Changing a minibinder against a Fusobacterium lectin domain

The surface covered by the binder was a stretch of beta strands, rich in nonpolar side chains and bordered by loops. It belonged to an H-type lectin domain-containing protein from Fusobacterium mortiferum, and the 78-residue minibinder lay against it with two helices. All structures and binding outcomes described here were computed by a prediction model, not measured.

Target sequence: LGIEIKIGRLENITNAKTGKLIFSSPFIKKNIVVLTSQSLRTEKASNIDNILQVTNVTSTYFTYYSQDVGGVSGTMSFDWIAIGI

Starting binder sequence: SQVEELEKLIPLLKRFINSTQANMILFRYAQAREAAKGKLKGKEEKEPAEVVARTERAMAKVEKLVEYLERIVRELES

Co-folded model of the target and the binder:
């Protein structure tokens, strides 16, 4: 099929943090899409008021900015999926 | 089995799409509430609308991928 998929998790991210996730190996494809979600396994709204903004994607990494808009922050964790098409 | 792998992948992609969609709805609500208070703290992105649009485009690409994979599964099972 020629589709490249990488999946992982970013844990214990504080509010308003910029960062970079380096993929375990580079994508060969140039068209790379990244989705993040706070609660992939629990599809409940009770814990999804935080967001991990994906700010840039390359074949070797993506960058992000974490944001807790409405709540008293502790740490937040996110699942991510990157798909090379 | 390629079919078995696709049948596991398709639900995973759908769960990501659904979870991201719910997350974006809450993000929009929270941004609107903070805007009404006059307290916005955007950092890496210029406007919330740009963040939302980028995410929606990414979800749309994954949705099209899911449709493609579902067609392949049907063809392999026929």
């Amino acid at each position: 099929l020629g589709i490249e998929i990488k999946i992982g998790r970013l844990e214990n991210i504080t509010n308003a943090k910029t960062g970079k996730l380096i993929f375990s190996s580079p994508f060969i494809k140039k068209n790379i899409v990244v989705l993040t979600s706070q609660s992939l396994r629990t599809e409940k709204a009770s814990n999804i008021d935080n967001i991990l903004q994906v700010t840039n994607v390359t074949s070797t990494y993506f960058t992000y900015y974490s944001q807790d808009v409405g709540g008293v922050s502790g740490t937040m964790s996110f699942d991510w999926i990157a798909i090379g098409i | 089995s390629q079919v078995e792998e696709l049948e596991k992948l398709i639900p995973l992609l759908k769960r990501f799409i659904n979870s991201t969609q719910a997350n974006m709805i809450l993000f929009r609500y929270a941004q609107a509430r903070e805007a009404a208070k006059g307290k916005l703290k955007g950092k890496e992105e210029k406007e919330p609308a740009e963040v939302v649009a980028r995410t929606e485009r990414a979800m749309a690409k994954v949705e099209k991928l899911v449709e493609y994979l579902e067609r392949i599964v049907r063809e392999l099972e026929s």

Each mutant was made from the working design, the best binder up to that point, and compared with it. Changes were always in the binder, and the target's residues are marked as such.

1. The first mutant combined A22S, E44D and L69R. Neither A22 nor E44 had a steady partner, while L69, on the second helix, grazed target L1 and I3. The result was a large predicted loss, and the mutant could not be placed on the target with confidence. A charged arginine beside nonpolar residues may have been the problem, though the three changes were not separated.

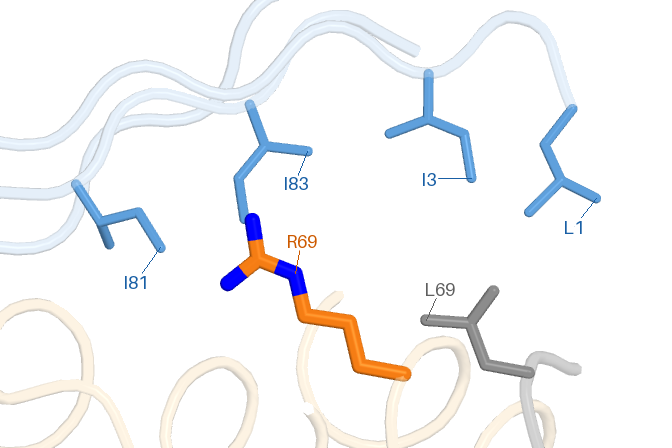
L69R overlaid on the earlier pose near target L1, I3, I81 and I83, with the old side chain gray, the new one orange and target residues blue. Throughout, dashed lines are the polar contacts of just the one model drawn; a bond that most other predictions lack is treated as absent in the text.

2. L13K, N23R and Y68V came next. On the first helix, L13 lightly touched target I81 and I83, and N23 hydrogen-bonded to the backbone of target N50; on the second, Y68 brushed target L1. This mutant was a far poorer predicted binder, with no reliable pose. Lysine may have been costly beside the isoleucines, or arginine too long for the place asparagine had filled.

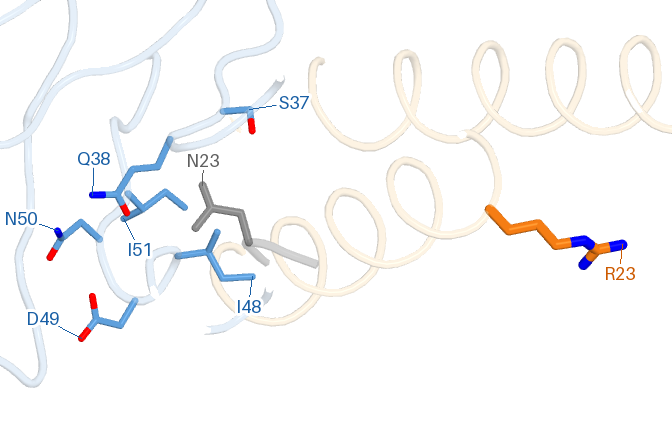
N23R overlaid on the earlier pose near target S37, Q38 and N50.

3. N23D, L26R and E34R all altered the first helix. N23 had bonded to the backbone of target N50, L26 had rested on target I48 and D49, and E34 on target V69. The predicted effect was positive, and this mutant became the working design. D23 hydrogen-bonded to target S37 and S39 and the backbone of Q38, R26 kept target I48, and R34 lay against target V69 and G70. A carboxylate readily accepts bonds from hydroxyls and backbone amides, so D23 was a plausible contributor, though not tested alone.

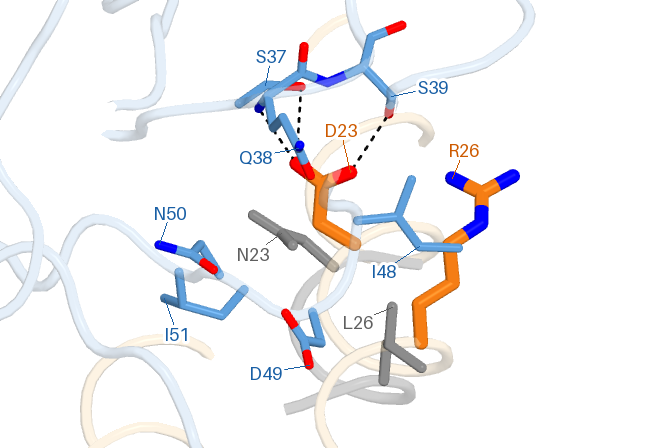
N23D and L26R with target S37, Q38, S39, I48 and D49.

4. This mutant carried R15M, R34K and L65V. R15 had lain on target L40 and bonded to its backbone, R34 had touched target V69 and G70, and L65 target I85. Predicted binding was essentially unchanged, so the working design stayed. The new residues still met target L40, V69 and I85 respectively, and binder Y68 and L69 settled on target I3. This packing may have made up for the missing hydrogen bond.

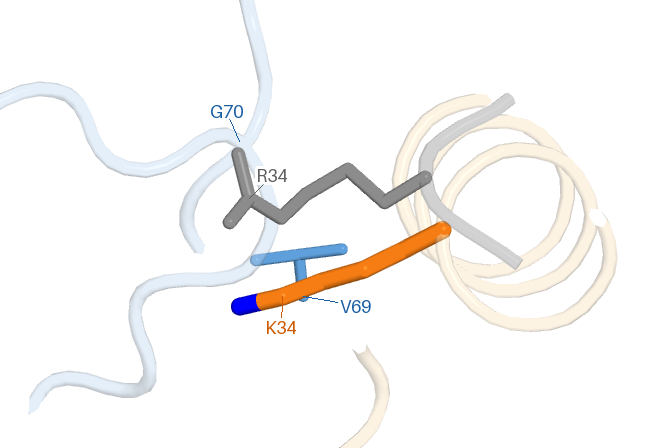
R34K with target V69 and G70.

5. R26I was joined by A58M and K61Y. R26 had leaned on target I48, A58 had skimmed target V33, V34 and L35, and K61 had touched target V33. The modelled interaction got much weaker. All three replacements kept the same partners, so the contacts did not explain the loss.

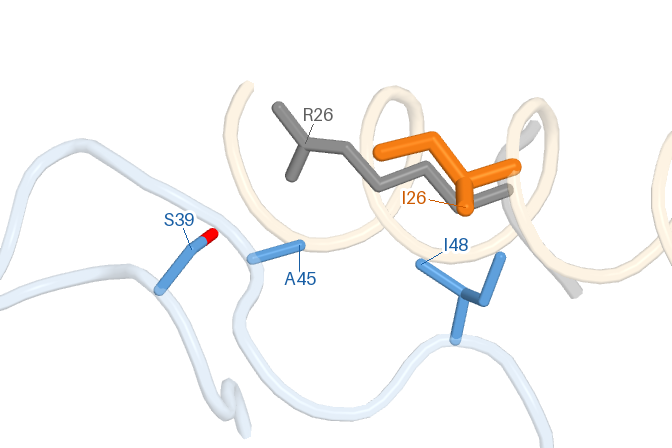
R26I with target S39, A45 and I48.

6. I17V shortened a first-helix residue that only just reached target L35. The predicted effect was neutral, and the change was not kept. Valine made the same faint contact, suggesting that a slightly smaller nonpolar side chain served equally well.

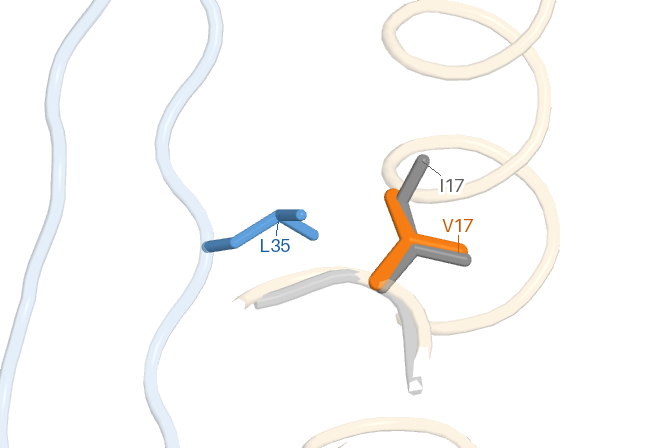
I17V beside target L35.

7. F16H, F27D and A30L were tried together. F16 had covered target L35, L40, D79, W80 and I81; F27 had met target I51, Q67 and V69; and A30 had touched target D49 and V69. In the prediction this mutant scored level with the working design and was set aside. H16 kept only target L40 and I81, D27 kept only target I51, and L30 added that same isoleucine. Binder R33 gained a salt bridge to target D49, while D23 lost its bond to target S37. Gains and losses may have cancelled.

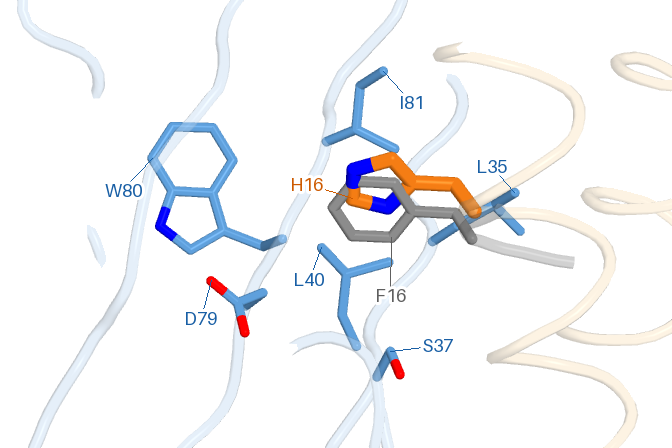
F16H with target L35, L40, D79, W80 and I81.

8. L13W, S19Y and A22N followed. L13 had rested on target I83, S19 had hydrogen-bonded to target S37 and S39 and touched L40, and A22 had no steady partner. A large predicted loss resulted. W13 spread across target I3, I5, I81 and I83, and N22 remained unengaged. Y19 lay on target S39 and L40 without the serine's hydrogen bonds, suggesting that added bulk was a poor substitute for a close polar fit.

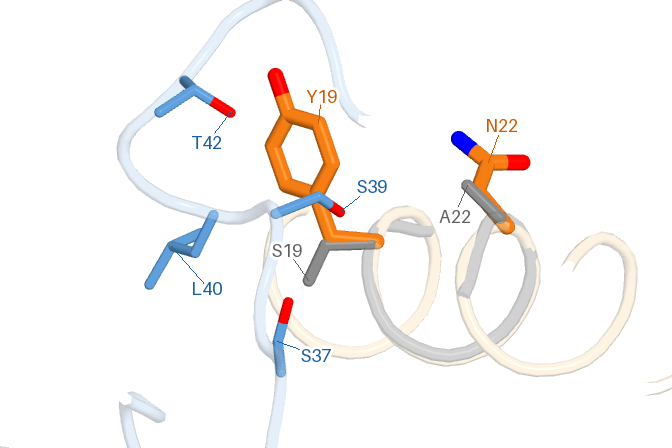
S19Y and A22N near target S37, S39, L40 and T42.

9. E47Q, M59R and V62M altered the second helix. E47 had no steady partner, M59 grazed target L35, and V62 sat on target L35 and I83. The modelled interaction held about steady, and the working design was retained. Q47 and R59 behaved like their predecessors, while M62 also reached target V33. This nonpolar patch apparently had room for a longer side chain, without obvious benefit.

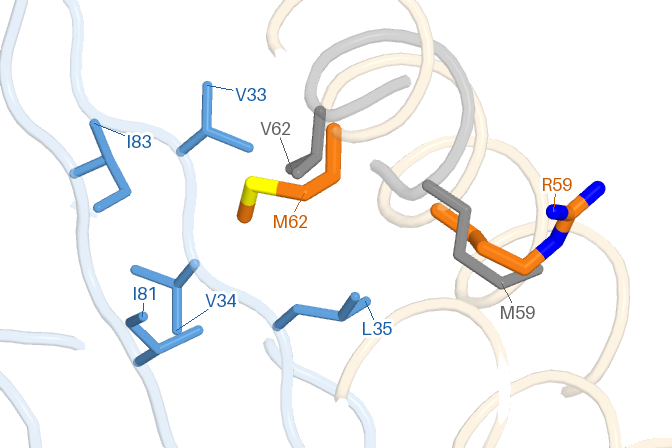
V62M and M59R with target V33, L35 and I83.

10. F16H was then made alone, replacing the ring that lay across target L35, L40, D79, W80 and I81. This mutant was a better predicted binder and became the working design. H16 touched only target L40 and I81, but binder D23 now nestled against target S37, E47 against target Q67, and L69 against target I3. The smaller, more polar ring may have let the helices seat better. The result also suggested that F27D and A30L together had offset this benefit in mutant 7.

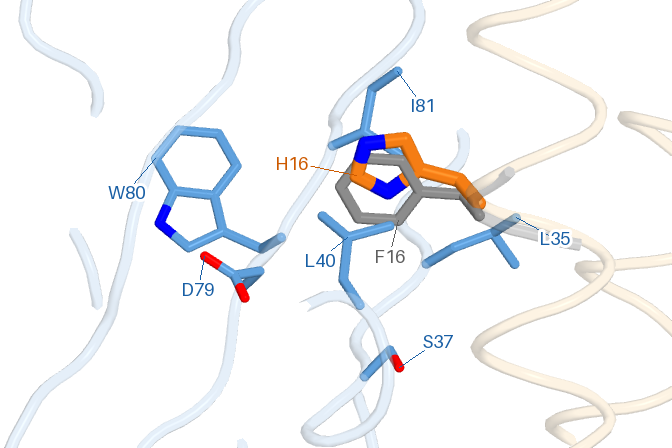
F16H with target L35, S37, L40, W80 and I81.

11. The next changes were L6I, L13K and D23W. L6 had touched target L1, L13 target I83, and D23 had been lodged against target S37 and Q38, bonding to Q38 and S39. The predicted effect was strongly negative, and no dependable pose emerged. Tryptophan could hardly reproduce the aspartate's bonds in that space. L13K, shared with mutant 2, was also a suspect.

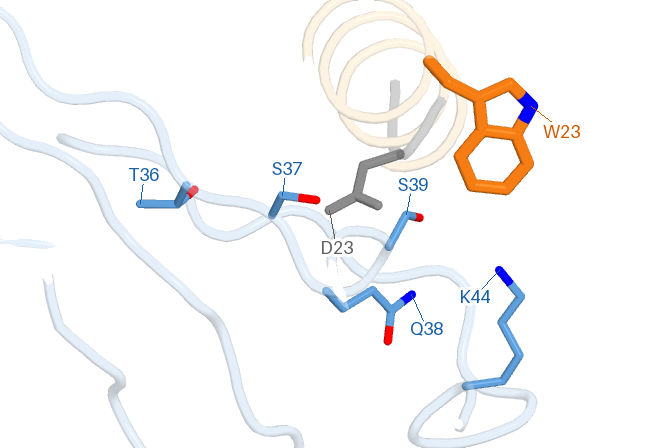
D23W overlaid on the earlier pose near target S37, Q38 and S39.

12. I17N, L40A and A58K formed this mutant. I17 had brushed target L35, the binder's own loop residue L40 had brushed target V69, and A58 target V33, V34 and L35. In the prediction it scored far below the working design. N17 and A40 had no steady partners, K58 only skimmed target V34, L35, T36 and L52, and D23 lost its bond to the backbone of target S39. Polar side chains at 17 and 58 may have been ill suited to their nonpolar surroundings.

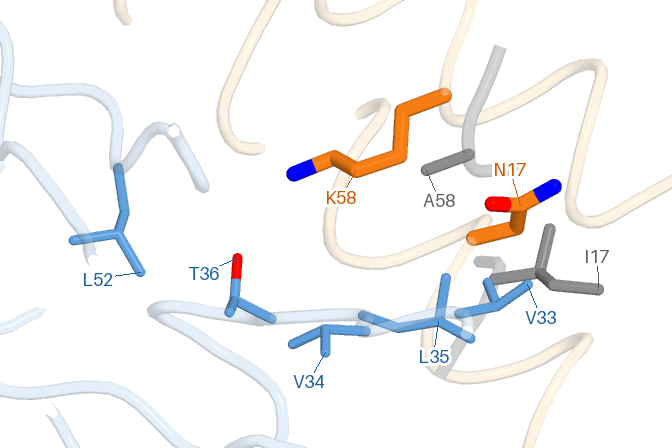
A58K and I17N near target V33, V34, L35, T36 and L52.

13. E44L, V62A and Y68Q were combined. E44 had no steady partner, V62 sat on target V33, L35 and I83, and Y68 grazed target L1. The modelled interaction got weaker. L44 found target Q67, but A62 scarcely reached target L35 and I83, Q68 had no steady contact, and binder R54 lost its bond to target Q53. Since valine and methionine had both covered the patch, alanine was probably too small at 62.

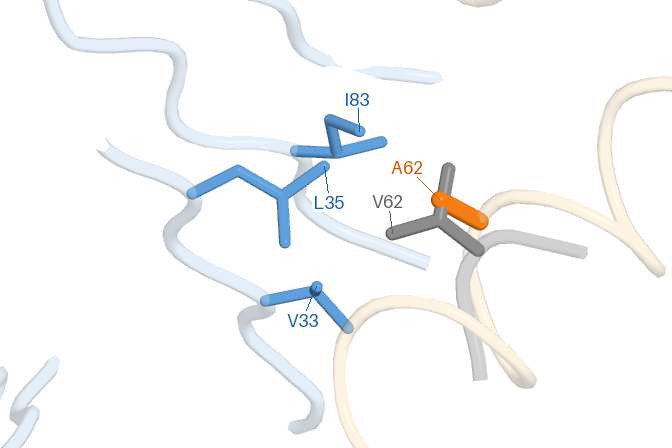
V62A with target V33, L35 and I83.

14. This mutant introduced F27Y, P48L and Y68R. F27 had lain on target I51, Q67 and V69, P48 had no steady partner, and Y68 lightly touched target L1. The outcome was a predicted gain, making this the working design. Y27 lay against target I48, N50, I51 and L52 and hydrogen-bonded to target Q38 and the backbone of L52. L48 met target I51, R68 grazed target I85, and binder R33 formed a salt bridge with target D49. Tyrosine's ring and hydroxyl seemed to suit this mixed surface, although the gain belonged to the three changes jointly.

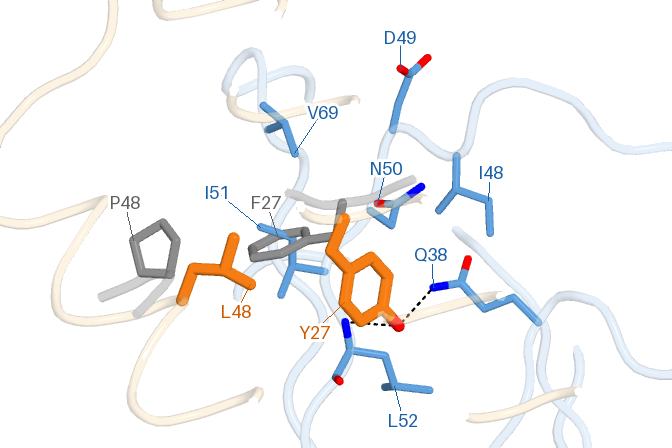
F27Y and P48L with target Q38, I48, N50, I51 and L52.

15. V51A, R54Q and T55Q fell close together on the second helix. V51 had touched target I51 and Q53, R54 had bonded to target Q53 and the backbone of V54, and T55 had no steady partner. The mutant was a poorer predicted binder. A51 kept only target Q53, and Q54 merely brushed target V54 and T55. A new bond from Q55 to target T36 apparently did not repay the lost packing and arginine bonds.

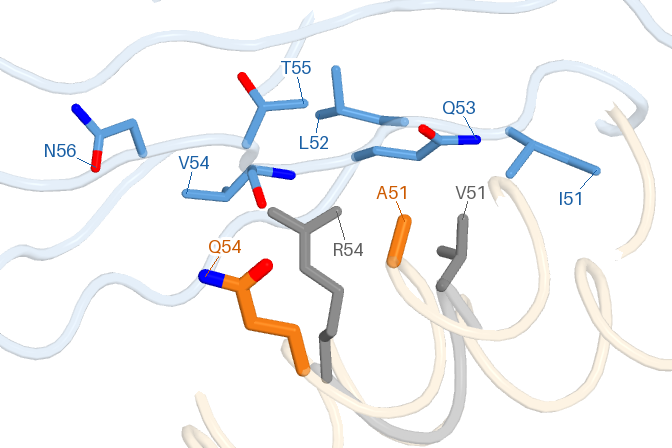
R54Q and V51A with target I51, Q53, V54 and T55.

16. L13M, Y27I and R54L were made together. L13 had rested on target I83, Y27 had bonded to target Q38 and L52 while lying on I48, N50 and I51, and R54 had bonded to target Q53 and V54. The modelled interaction became far weaker. M13 added target I5, but I27 touched only target I51 and V69, and L54 had no steady partner. Binder R15 also left target L40. Nonpolar side chains could not supply the hydrogen bonds at 27 and 54, which likely mattered.

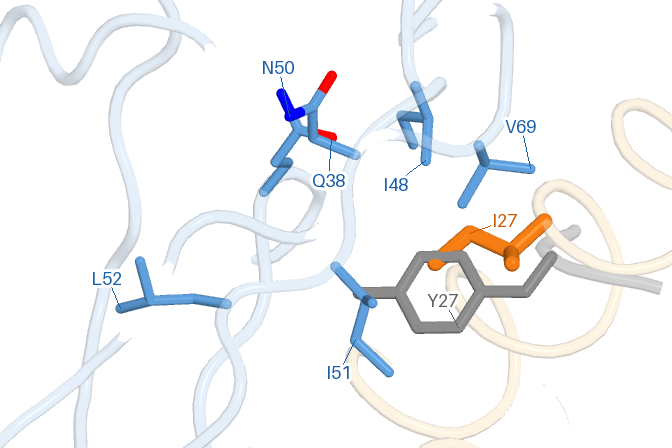
Y27I with target Q38, I48, I51, L52 and V69.

17. I17D replaced the isoleucine that faintly touched target L35. This single change brought a large predicted loss and left the pose uncertain. Valine had been tolerated here, whereas asparagine had been part of another large predicted loss. Position 17 therefore seemed to need nonpolar character, perhaps to support the binder's own fold or to avoid burying a charge.

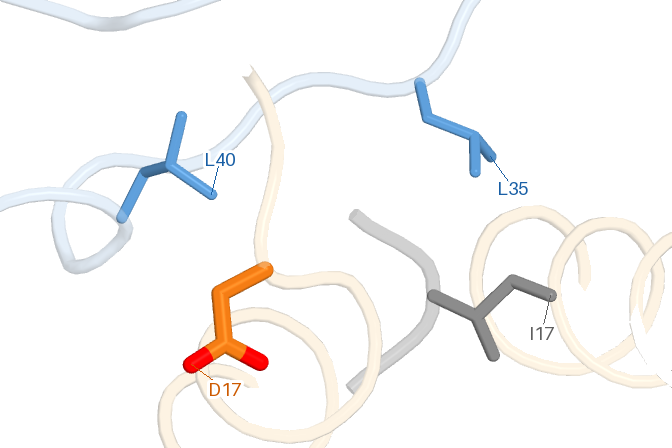
I17D overlaid on the earlier pose near target L35 and L40.

The best design overall was mutant 14, which carried F16H, N23D, L26R, F27Y, E34R, P48L and Y68R. It was a far better predicted binder than the start, with a confidently modelled interface.

Final binder sequence: SQVEELEKLIPLLKRHINSTQADMIRYRYAQARRAAKGKLKGKEEKELAEVVARTERAMAKVEKLVERLERIVRELES

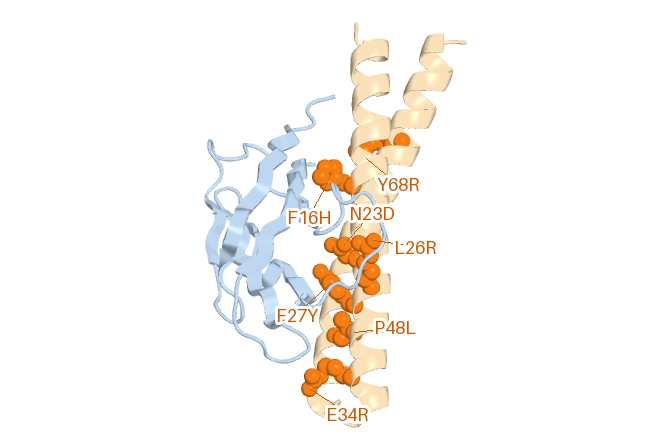
The final complex, with the target pale blue, the binder pale orange and the side chains that differ from the start as orange spheres.

The predictions favored nonpolar cover for the target's strands: binder L9, L12, L13, V62 and L69 over target I3, I5, I7, V33, L35, I81 and I83, with L48 and V51 on target I51. At binder position 16, histidine was preferred to phenylalanine despite touching less.

They also favored well-placed polar groups: small S19 and D23 against target S37 to S39, T20 at the backbone of target T36, Y27 reaching target Q38 and L52, and arginines at 33 and 54 for target D49 and Q53.

The clearest thing to avoid was aspartate at binder position 17. On evidence from combined changes, the predictions also disfavored lysine at 13, bulky residues at 19, 23 and 58, alanine at 62, and giving up the hydrogen bonds at 27 and 54.